# Substitutions in an antibody Fv against mouse CD33

The target was the Ig-like V-type domain of mouse myeloid cell surface antigen CD33.

Target sequence: QDLEFQLVAPESVTVEEGLCVHVPCSVFYPSIKLTLGPVTGSWLRKGVSLHEDSPVATSDPRQLVQKATQGRFQLLGDPQKHDCSLFIRDAQKNDTGMYFFRVV

Starting Fv, numbered sequentially along each chain: VH: QLQLQESGPGLVKPSETLTLTCTVSGGSISSDYYDWVWIRQPPGKGLEWIGHIDAGGFTYYNPSLKSRVTVSVDTSKNQFSLKLNSVAATDTALYYCARSDFYSLSRFRMIWGQGTLVTVSS VL: QSALTQPASVSGSPGQSITISCTGTSSFIRFSNFLSWYQQHPGKAPELMIYKASKRPSGVSDRFSGSKSGNTASLTISGLQAEDEADYYCSSLALGHQWVFGGGTKLTVL

Predicted starting complex, target first:
Amino acid sequence: QDLEFQLVAPESVTVEEGLCVHVPCSVFYPSIKLTLGPVTGSWLRKGVSLHEDSPVATSDPRQLVQKATQGRFQLLGDPQKHDCSLFIRDAQKNDTGMYFFRVV
Amino acid sequence: QLQLQESGPGLVKPSETLTLTCTVSGGSISSDYYDWVWIRQPPGKGLEWIGHIDAGGFTYYNPSLKSRVTVSVDTSKNQFSLKLNSVAATDTALYYCARSDFYSLSRFRMIWGQGTLVTVSS
Amino acid sequence: QSALTQPASVSGSPGQSITISCTGTSSFIRFSNFLSWYQQHPGKAPELMIYKASKRPSGVSDRFSGSKSGNTASLTISGLQAEDEADYYCSSLALGHQWVFGGGTKLTVL
């Protein structure tokens, strides 16, 4: 009955300001999740308010992303195919932080 | 009680296509939301994952075999199948089908078929 | 060439403890929640002994334990018995949904 997910991704990535980085990521969850509706996912920044925080990248077309990362952070992977890979272009120093992925 | 049984040719000539079928009894591929897996073991060697298909119909393949392998499901026969093109002697192995919920870390289960030996020889 | 490296063989006497190692990259070992161990007796399908690096499925003796440290996972069998003589495989699931097995370790009970 309990649905759970796990991520496989680098613990950290380093990128020079102005450059791009591809963050490979796989997300795993029980196969029954695929039958309960569309599987979407979002990358969020830890340490921002825990209430209704906008993601930095999402596969949900209804969800708005943070303005500071808009156009620069892109979820390349399809969470329904177990892919959470993230692409960051034009990296900025204030992008430094902890990020996590949430599946819906 | 759930059982998986591999069937197919025991002998295949080089360059031909190997087709194996796994018949599921005591359970249902369409209503039991699991992953359906093929694994092989060459004689005297270790286990090698070939590929699997999830409940959503997505397939995942071992990169070393990806260009030659197809896994599919036939829900009307309650079977899933392996197709391996252009076989060579190195494809001689004991082939297992299995049912897995290996993405579930709290209730992981793995049920294996008995295995079927396939020899590739002229 | 397997992405998970195991010794080809280990041996022990009845009643002893032995440890089988499995080494790989951080994505296969350190940061993976899918590290598992299988026991395979001759002529039989593999049987799951450990999952999530250290958890035992129902029905598996508590003589079997698993752990990991850095990029090395370990299967420890305490109170070694003759029926423990088998091949042992570590396995993991990593990026790109690649399920990998180690090359296997033959355990001999002397």
């Amino acid at each position: 009955q309990d649905l759970e997910f796990q991520l496989v991704a680098p613990e950290s990535v380093t990128v020079e300001e102005g450059l791009c980085v591809h963050v490979p990521c796989s997300v795993f969850y029980p196969s029954i999740k695929l039958t309960l509706g569309p599987v979407t996912g979002s990358w969020l920044r830890k340490g921002v308010s825990l209430h209704e925080d906008s993601p930095v990248a999402t596969s949900d077309p209804r969800q708005l992303v943070q303005k500071a990362t808009q156009g620069r952070f892109q979820l390349l992977g399809d969470p329904q195919k177990h892919d959470c890979s993230l692409f960051i272009r034009d990296a900025q120093k204030n992008d430094t932080g902890m990020y996590f992925f949430r599946v819906v | 009680q759930l059982q998986l049984q591999e069937s197919g040719p025991g002998l295949v000539k080089p360059s031909e296509t190997l087709t194996l079928t796994c018949t599921v009894s005591g359970g249902s591929i369409s209503s039991d939301y699991y992953d359906w897996v093929w694994i092989r073991q060459p004689p005297g060697k270790g286990l090698e994952w070939i590929g699997h298909i999830d409940a959503g119909g997505f397939t995942y393949y071992n990169p070393s075999l990806k260009s030659r392998v197809t896994v599919s499901v036939d829900t009307s026969k309650n079977q899933f199948s392996l197709k391996l093109n252009s076989v060579a002697a190195t494809d001689t192995a004991l082939y297992y089908c299995a049912r897995s919920d290996f993405y579930s870390l709290s209730r992981f289960r793995m049920i294996w078929g008995q295995g079927t030996l396939v020899t590739v020889s002229s | 060439q397997s992405a998970l490296t195991q010794p080809a063989s280990v041996s022990g006497s009845p009643g002893q403890s032995i440890t089988i190692s499995c080494t790989g990259t951080s994505s296969f070992i350190r940061f993976s929640n899918f590290l598992s161990w299988y026991q395979q007796h001759p002529g039989k399908a593999p049987e799951l002994m450990i999952y999530k690096a250290s958890k035992r499925p129902s029905g598996v003796s508590d003589r079997f334990s698993g752990s990991k440290s850095g990029n090395t996972a370990s299967l420890t069998i305490s109170g070694l018995q003759a029926e423990d003589e088998a091949d042992y495989y570590c396995s993991s699931l990593a990026l790109g949904h690649q399920w990998v097995f180690g090359g296997g370790t033959k355990l001999t009970v002397l």

All structures and binding outcomes reported here were predicted by computation, not measured.

(1) VL L93F left computed binding essentially unchanged, and the starting design remained the running best. Leucine and phenylalanine both packed against target F28, so the aromatic ring apparently added little.

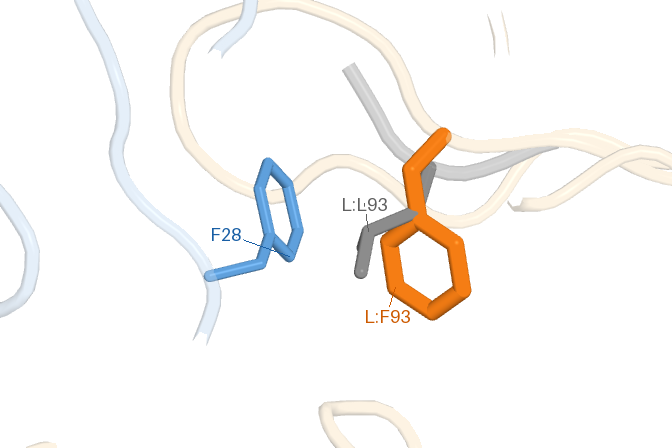
VL L93F beside target F28, with the old side chain in gray, the new one in orange and the target in blue. Throughout, dashed lines are the polar contacts of just the one model drawn; the discussion ignores those that don't recur across predictions.

(2) VH A55S ranked about the same and was not kept. Alanine had rested against target S31, which serine only grazed. Packing was gained at target I32 and P10 but lost at T35, L34 and Q6, changes that may have offset each other.

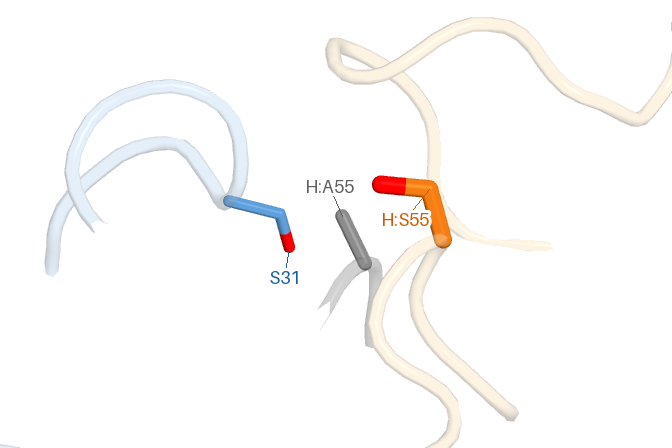
VH A55S beside target S31.

(3) VL A94G strengthened the modelled interaction and became the running best. Neither residue made more than marginal contact. VL F31 gained packing against target A9 and P10, while VL L95 lost its packing on target S26 and VL H97 its hydrogen bond to the target H82 backbone. Glycine's flexibility may have let the VL loops settle differently.

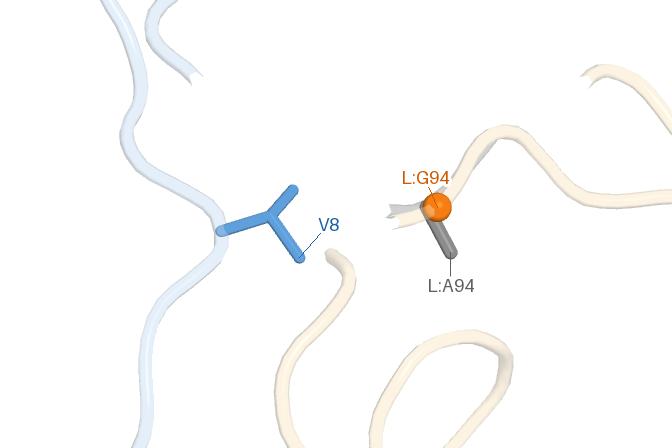
VL A94G beside target V8.

(4) VH L105S was predicted to be harmless but was not adopted. Leucine's packing against target Q6 gave way to a hydrogen bond and packing between serine and target E4, while packing elsewhere on target L34 and H82 was lost. The new polar contact plausibly balanced these losses.

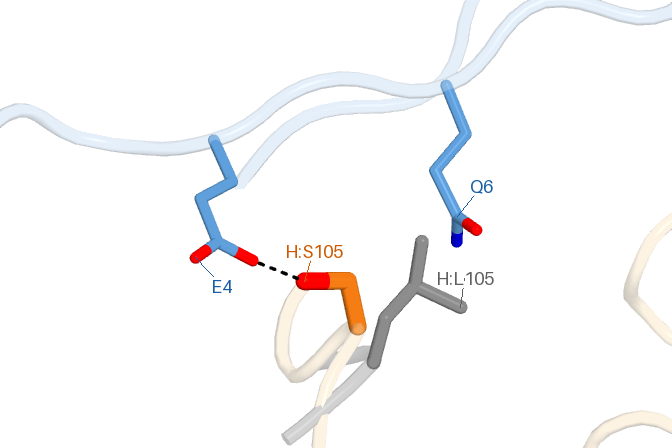
VH L105S with target E4 and Q6.

(5) The mutant combining VH D35Y and VH Y103F outperformed the running best in silico and replaced it. VH position 35 gave up a hydrogen bond to target S31 and only brushed target F28. VH Y103 had packed against target F28 and H82, whereas phenylalanine covered F28, Y29 and P30, a run of rings suited to a nonpolar aromatic. Hydrogen bonds also formed from VH Y60 to target H82 and from VL H97 to the target V27 backbone. Neither substitution was tested alone.

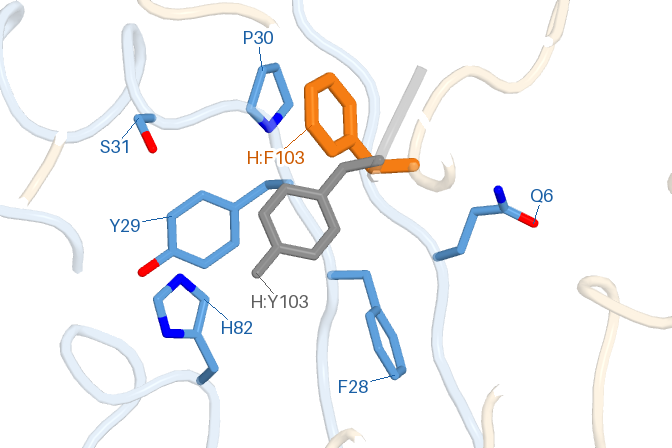
VH Y103F with target Q6, F28, Y29, P30, S31 and H82.

(6) With VH D32V and VL F31I, computed binding fell sharply, and the pair was discarded. Valine kept the aspartate's main-chain hydrogen bond with target I32 but lost the one with S31. Isoleucine retained packing on target E11 but not the phenylalanine's reach to A9 and P10. Both new residues are β-branched, which can restrict a loop's backbone, but their effects could not be separated.

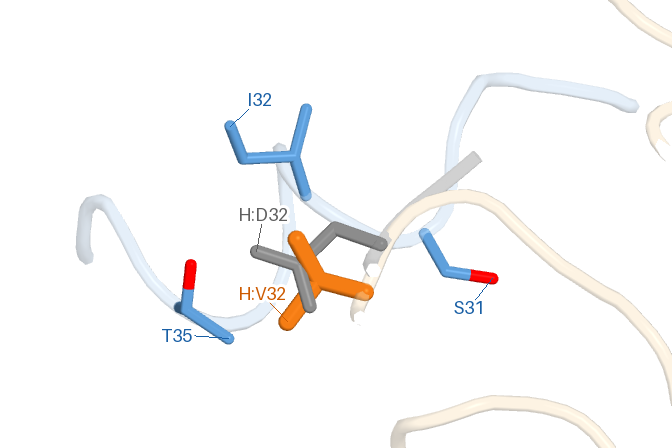
VH D32V with target S31, I32 and T35.

(7) VH F102I, VH R107S and VL F31K together made no appreciable difference to the ranking and were set aside. The VH positions had little or no target contact before or after. Lysine, like isoleucine before it, packed only on target E11. Losing target A9 and P10 was thus tolerable here, which cast suspicion on VH D32V in the previous mutant.

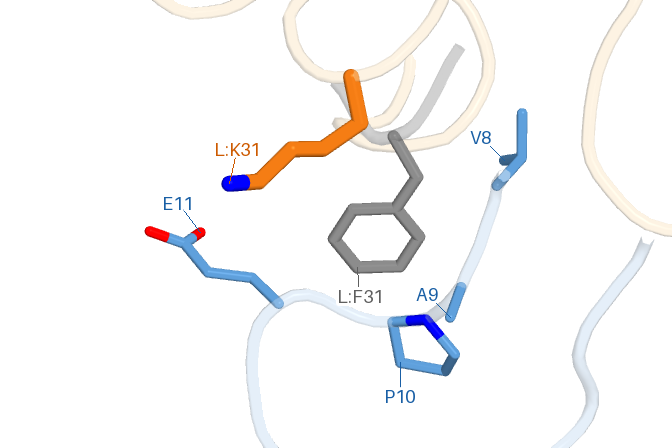
VL F31K with target V8, A9, P10 and E11.

(8) VH A55G raised computed binding and was carried forward. Alanine had only grazed target S31 in the running best, whereas glycine hydrogen-bonded to it through the backbone. VH S104 also gained packing and a backbone hydrogen bond with target Q6. Since serine at VH position 55 had brought no gain, removing the side chain may have been what let the main chain approach.

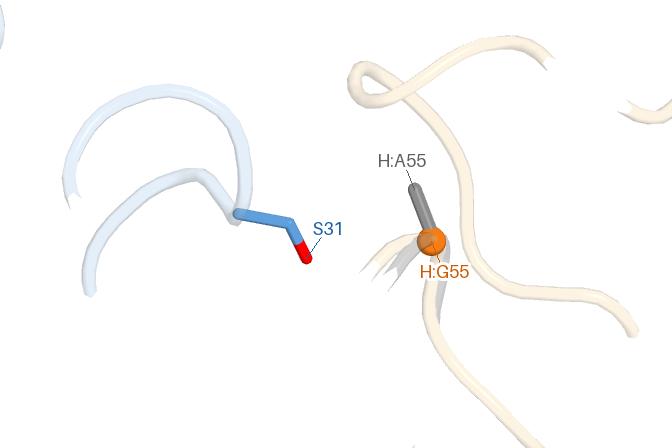
VH A55G beside target S31.

(9) VL L93A ranked worse and was rejected. Alanine still contacted target F28, but VH S104 lost its hold on target Q6 and VH F102 its packing on target S31, despite gains elsewhere. Given that phenylalanine had matched leucine, this position probably needed hydrophobic bulk.

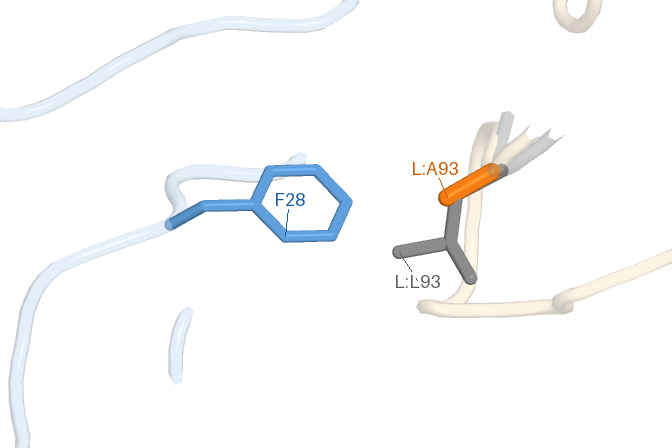
VL L93A beside target F28.

(10) VH F102L was neutral in silico, leaving the running best in place. Phenylalanine had lain against target P30 and S31, while leucine merely skimmed Q6. New contacts, including VH F103 with target F28 and VH Y33 with target L3, may have compensated.

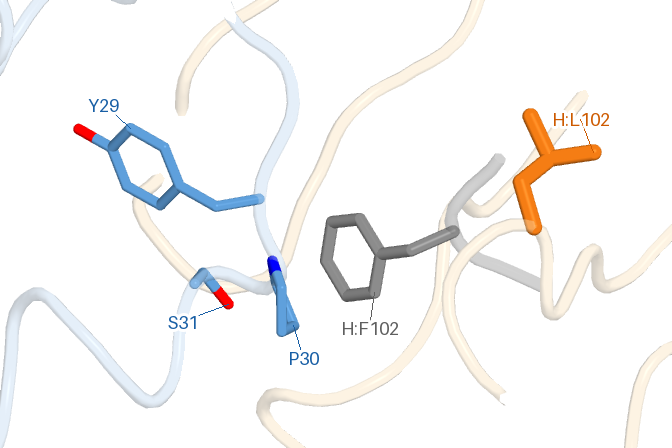
VH F102L with target Y29, P30 and S31.

(11) After VL S32H, the modelled interaction was about as strong as before, and serine was retained. Histidine packed against target V8, which serine had scarcely reached. Among other shifts, however, the hydrogen bond from VH G55 to target S31 disappeared, possibly cancelling the gain.

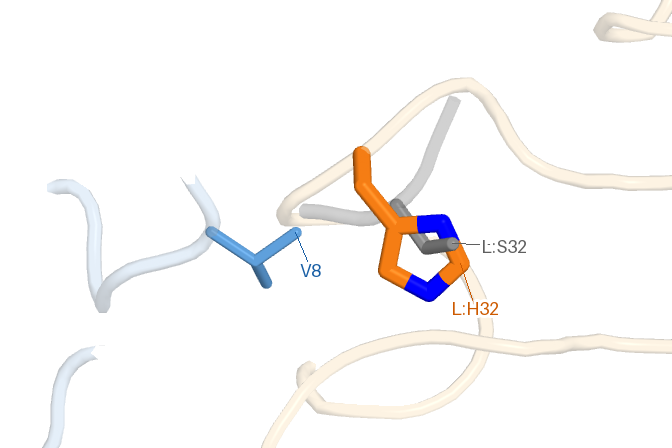
VL S32H beside target V8.

(12) VL F34S was predicted to be harmless, though it was not taken forward. Phenylalanine had packed against target Q6, V8 and F28, and serine made no lasting contact. VH F102 picked up target Q6, but the contacts did not fully explain why the ring was dispensable.

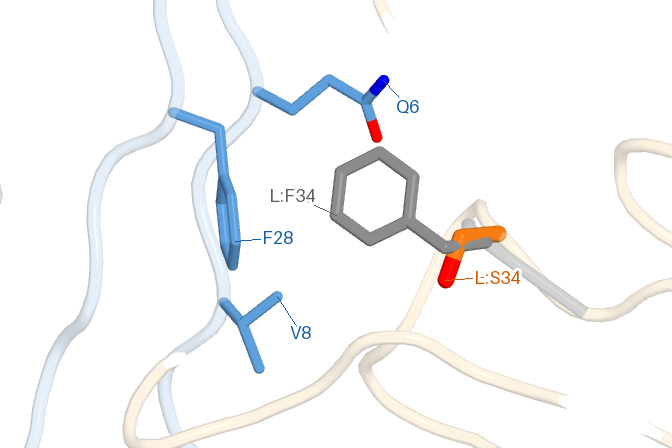
VL F34S with target Q6, V8 and F28.

(13) The mutant carrying VH Y35L, VH D54Y and VH F102L underperformed in silico and was dropped. VH position 35 lost its faint contact with target F28, VH Y54 made only glancing contacts, as aspartate had, and VH position 102 left target P30 and S31. VH S104 also disengaged from target Q6 and F28. Because VH F102L alone had been neutral, the other substitutions or the combination were probably responsible.

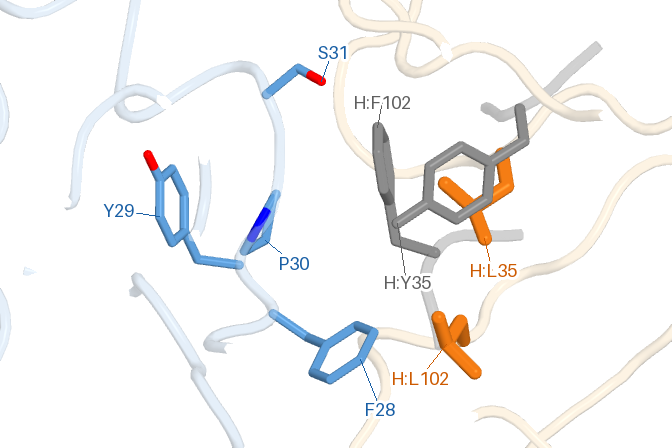
VH F102L and VH Y35L with target F28, Y29, P30 and S31.

(14) VH F58N weakened the modelled interaction, so phenylalanine stayed. Its ring had packed against target L34, K81 and H82, whereas asparagine only brushed L34, Q80 and H82. A small amide was probably a poor replacement for a broad nonpolar face against leucine, histidine and the aliphatic part of lysine.

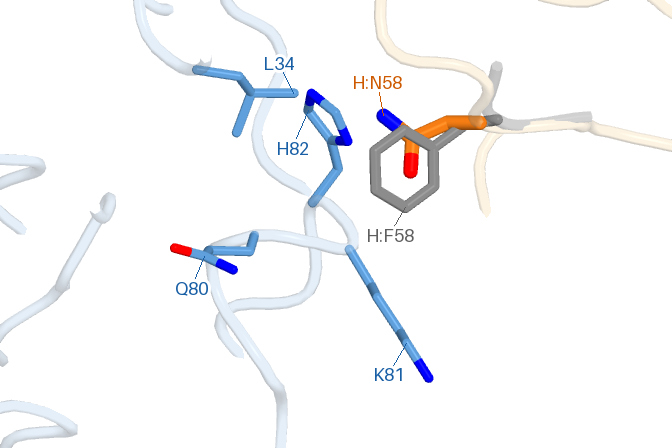
VH F58N with target L34, Q80, K81 and H82.

(15) VH F102Y ranked level with the running best and was not kept. Tyrosine gave up the packing on target P30 and S31 and found no stable partner. As with leucine, the result suggested that these contacts of VH F102 contributed little.

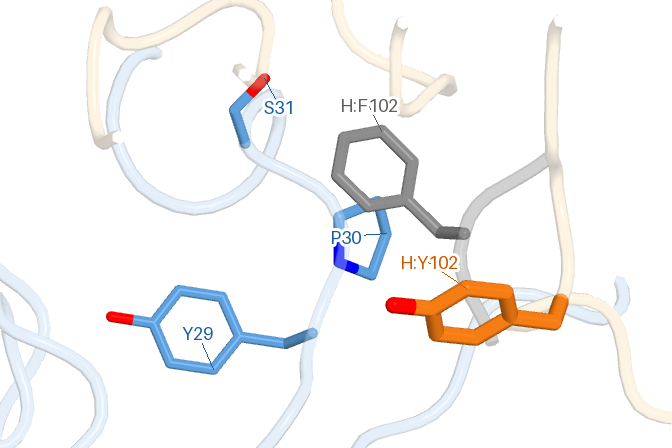
VH F102Y with target Y29, P30 and S31.

(16) VH D32T was predicted to be harmful and was discarded. Aspartate had packed against target S31 and I32. Threonine hydrogen-bonded to both through its backbone but packed only on I32, and VH F58 lost its packing on target H82. Together with the valine mutant, this suggested that β-branching or loss of the charge was unfavorable here, although the contacts did not settle the cause.

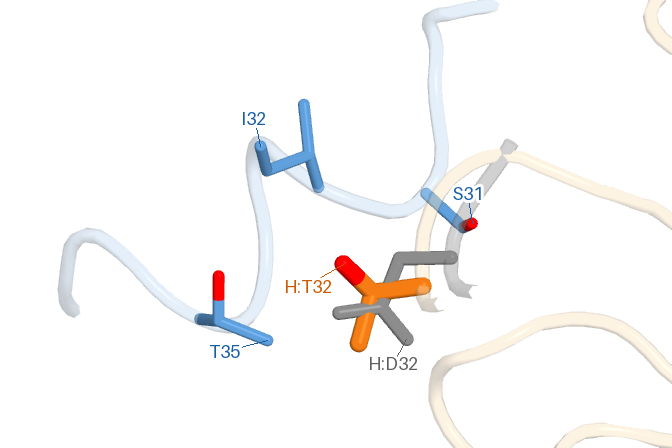
VH D32T with target S31, I32 and T35.

(17) With VH S100A, VH L105S and VL F31R, computed binding went up, giving a new running best. Arginine replaced the phenylalanine's packing on target A9 and P10 with a hydrogen bond to the A9 backbone, and still lay against E11, whose negative charge may have suited it. VH position 100 had no stable contact in either form, and VH position 105 moved from grazing target P30 to grazing Q1 and D2. Elsewhere, VH F103 gained packing on target F28 and Y29 as VH F102 withdrew from target P30 and S31. The improvement could not be assigned to any single substitution.

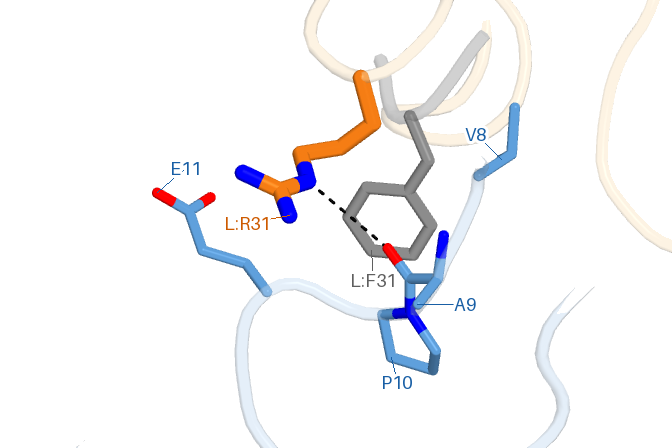
VL F31R with target V8, A9, P10 and E11.

(18) VH Y33W, VH D54Y and VL G94Y together ranked far worse and were rejected. Beforehand, VH Y33 had packed against target L3 and I32, and the other two positions had touched the target only lightly. The mutant could not be placed reliably on CD33, so its contacts were unknown. All three substitutions added bulk, making crowding a plausible cause.

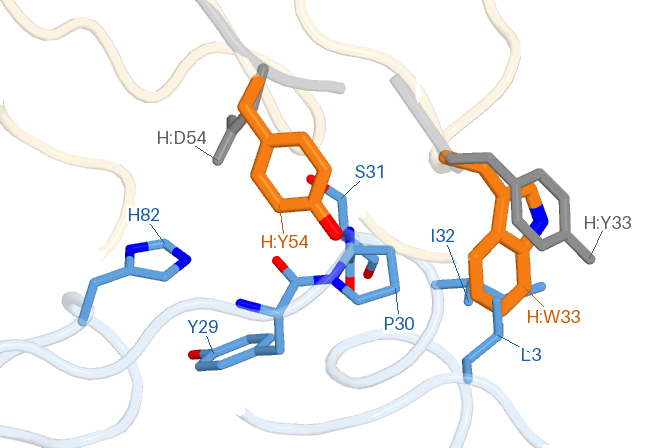
VH Y33W and VH D54Y, laid onto the earlier design's pose, with target L3, Y29, P30, S31, I32 and H82.

The best design overall was mutant 17, which ranked far better than the start and had a confidently predicted interface. It carried VH D35Y, A55G, S100A, Y103F and L105S, together with VL F31R and A94G.

Final Fv: VH: QLQLQESGPGLVKPSETLTLTCTVSGGSISSDYYYWVWIRQPPGKGLEWIGHIDGGGFTYYNPSLKSRVTVSVDTSKNQFSLKLNSVAATDTALYYCARADFFSSSRFRMIWGQGTLVTVSS VL: QSALTQPASVSGSPGQSITISCTGTSSFIRRSNFLSWYQQHPGKAPELMIYKASKRPSGVSDRFSGSKSGNTASLTISGLQAEDEADYYCSSLGLGHQWVFGGGTKLTVL

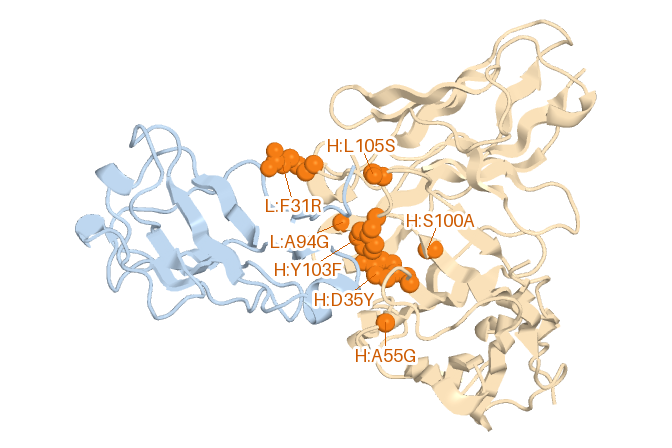
The final complex, with the target in pale blue, the binder in pale orange and side chains that differ from the start as orange spheres.

The predictions favored a hydrophobic core around target F28, with VH F103 spanning target F28 to P30 and a residue at least as bulky as leucine at VL position 93. Beside it, an aromatic ring at VH position 58 covered target K81 and H82, VH Y60 and VL H97 hydrogen-bonded to target H82, and VL L95 lay against target V8, P24 and C25. Target S31 and I32 were engaged largely through backbone hydrogen bonds, with aspartate preferred at VH position 32 and glycine at VH position 55. Glycine was also favored at VL position 94. Basic side chains met the target's acidic residues, with salt bridges from VL R30 to target E11 and from VL K52 to target E4, although neither was tested by substitution.

VH position 102 and VL positions 32 and 34 tolerated change. The predictions argued against β-branched residues at VH position 32, small side chains at VH position 58 or VL position 93, and the combined addition of large aromatics at VH positions 33 and 54 and VL position 94.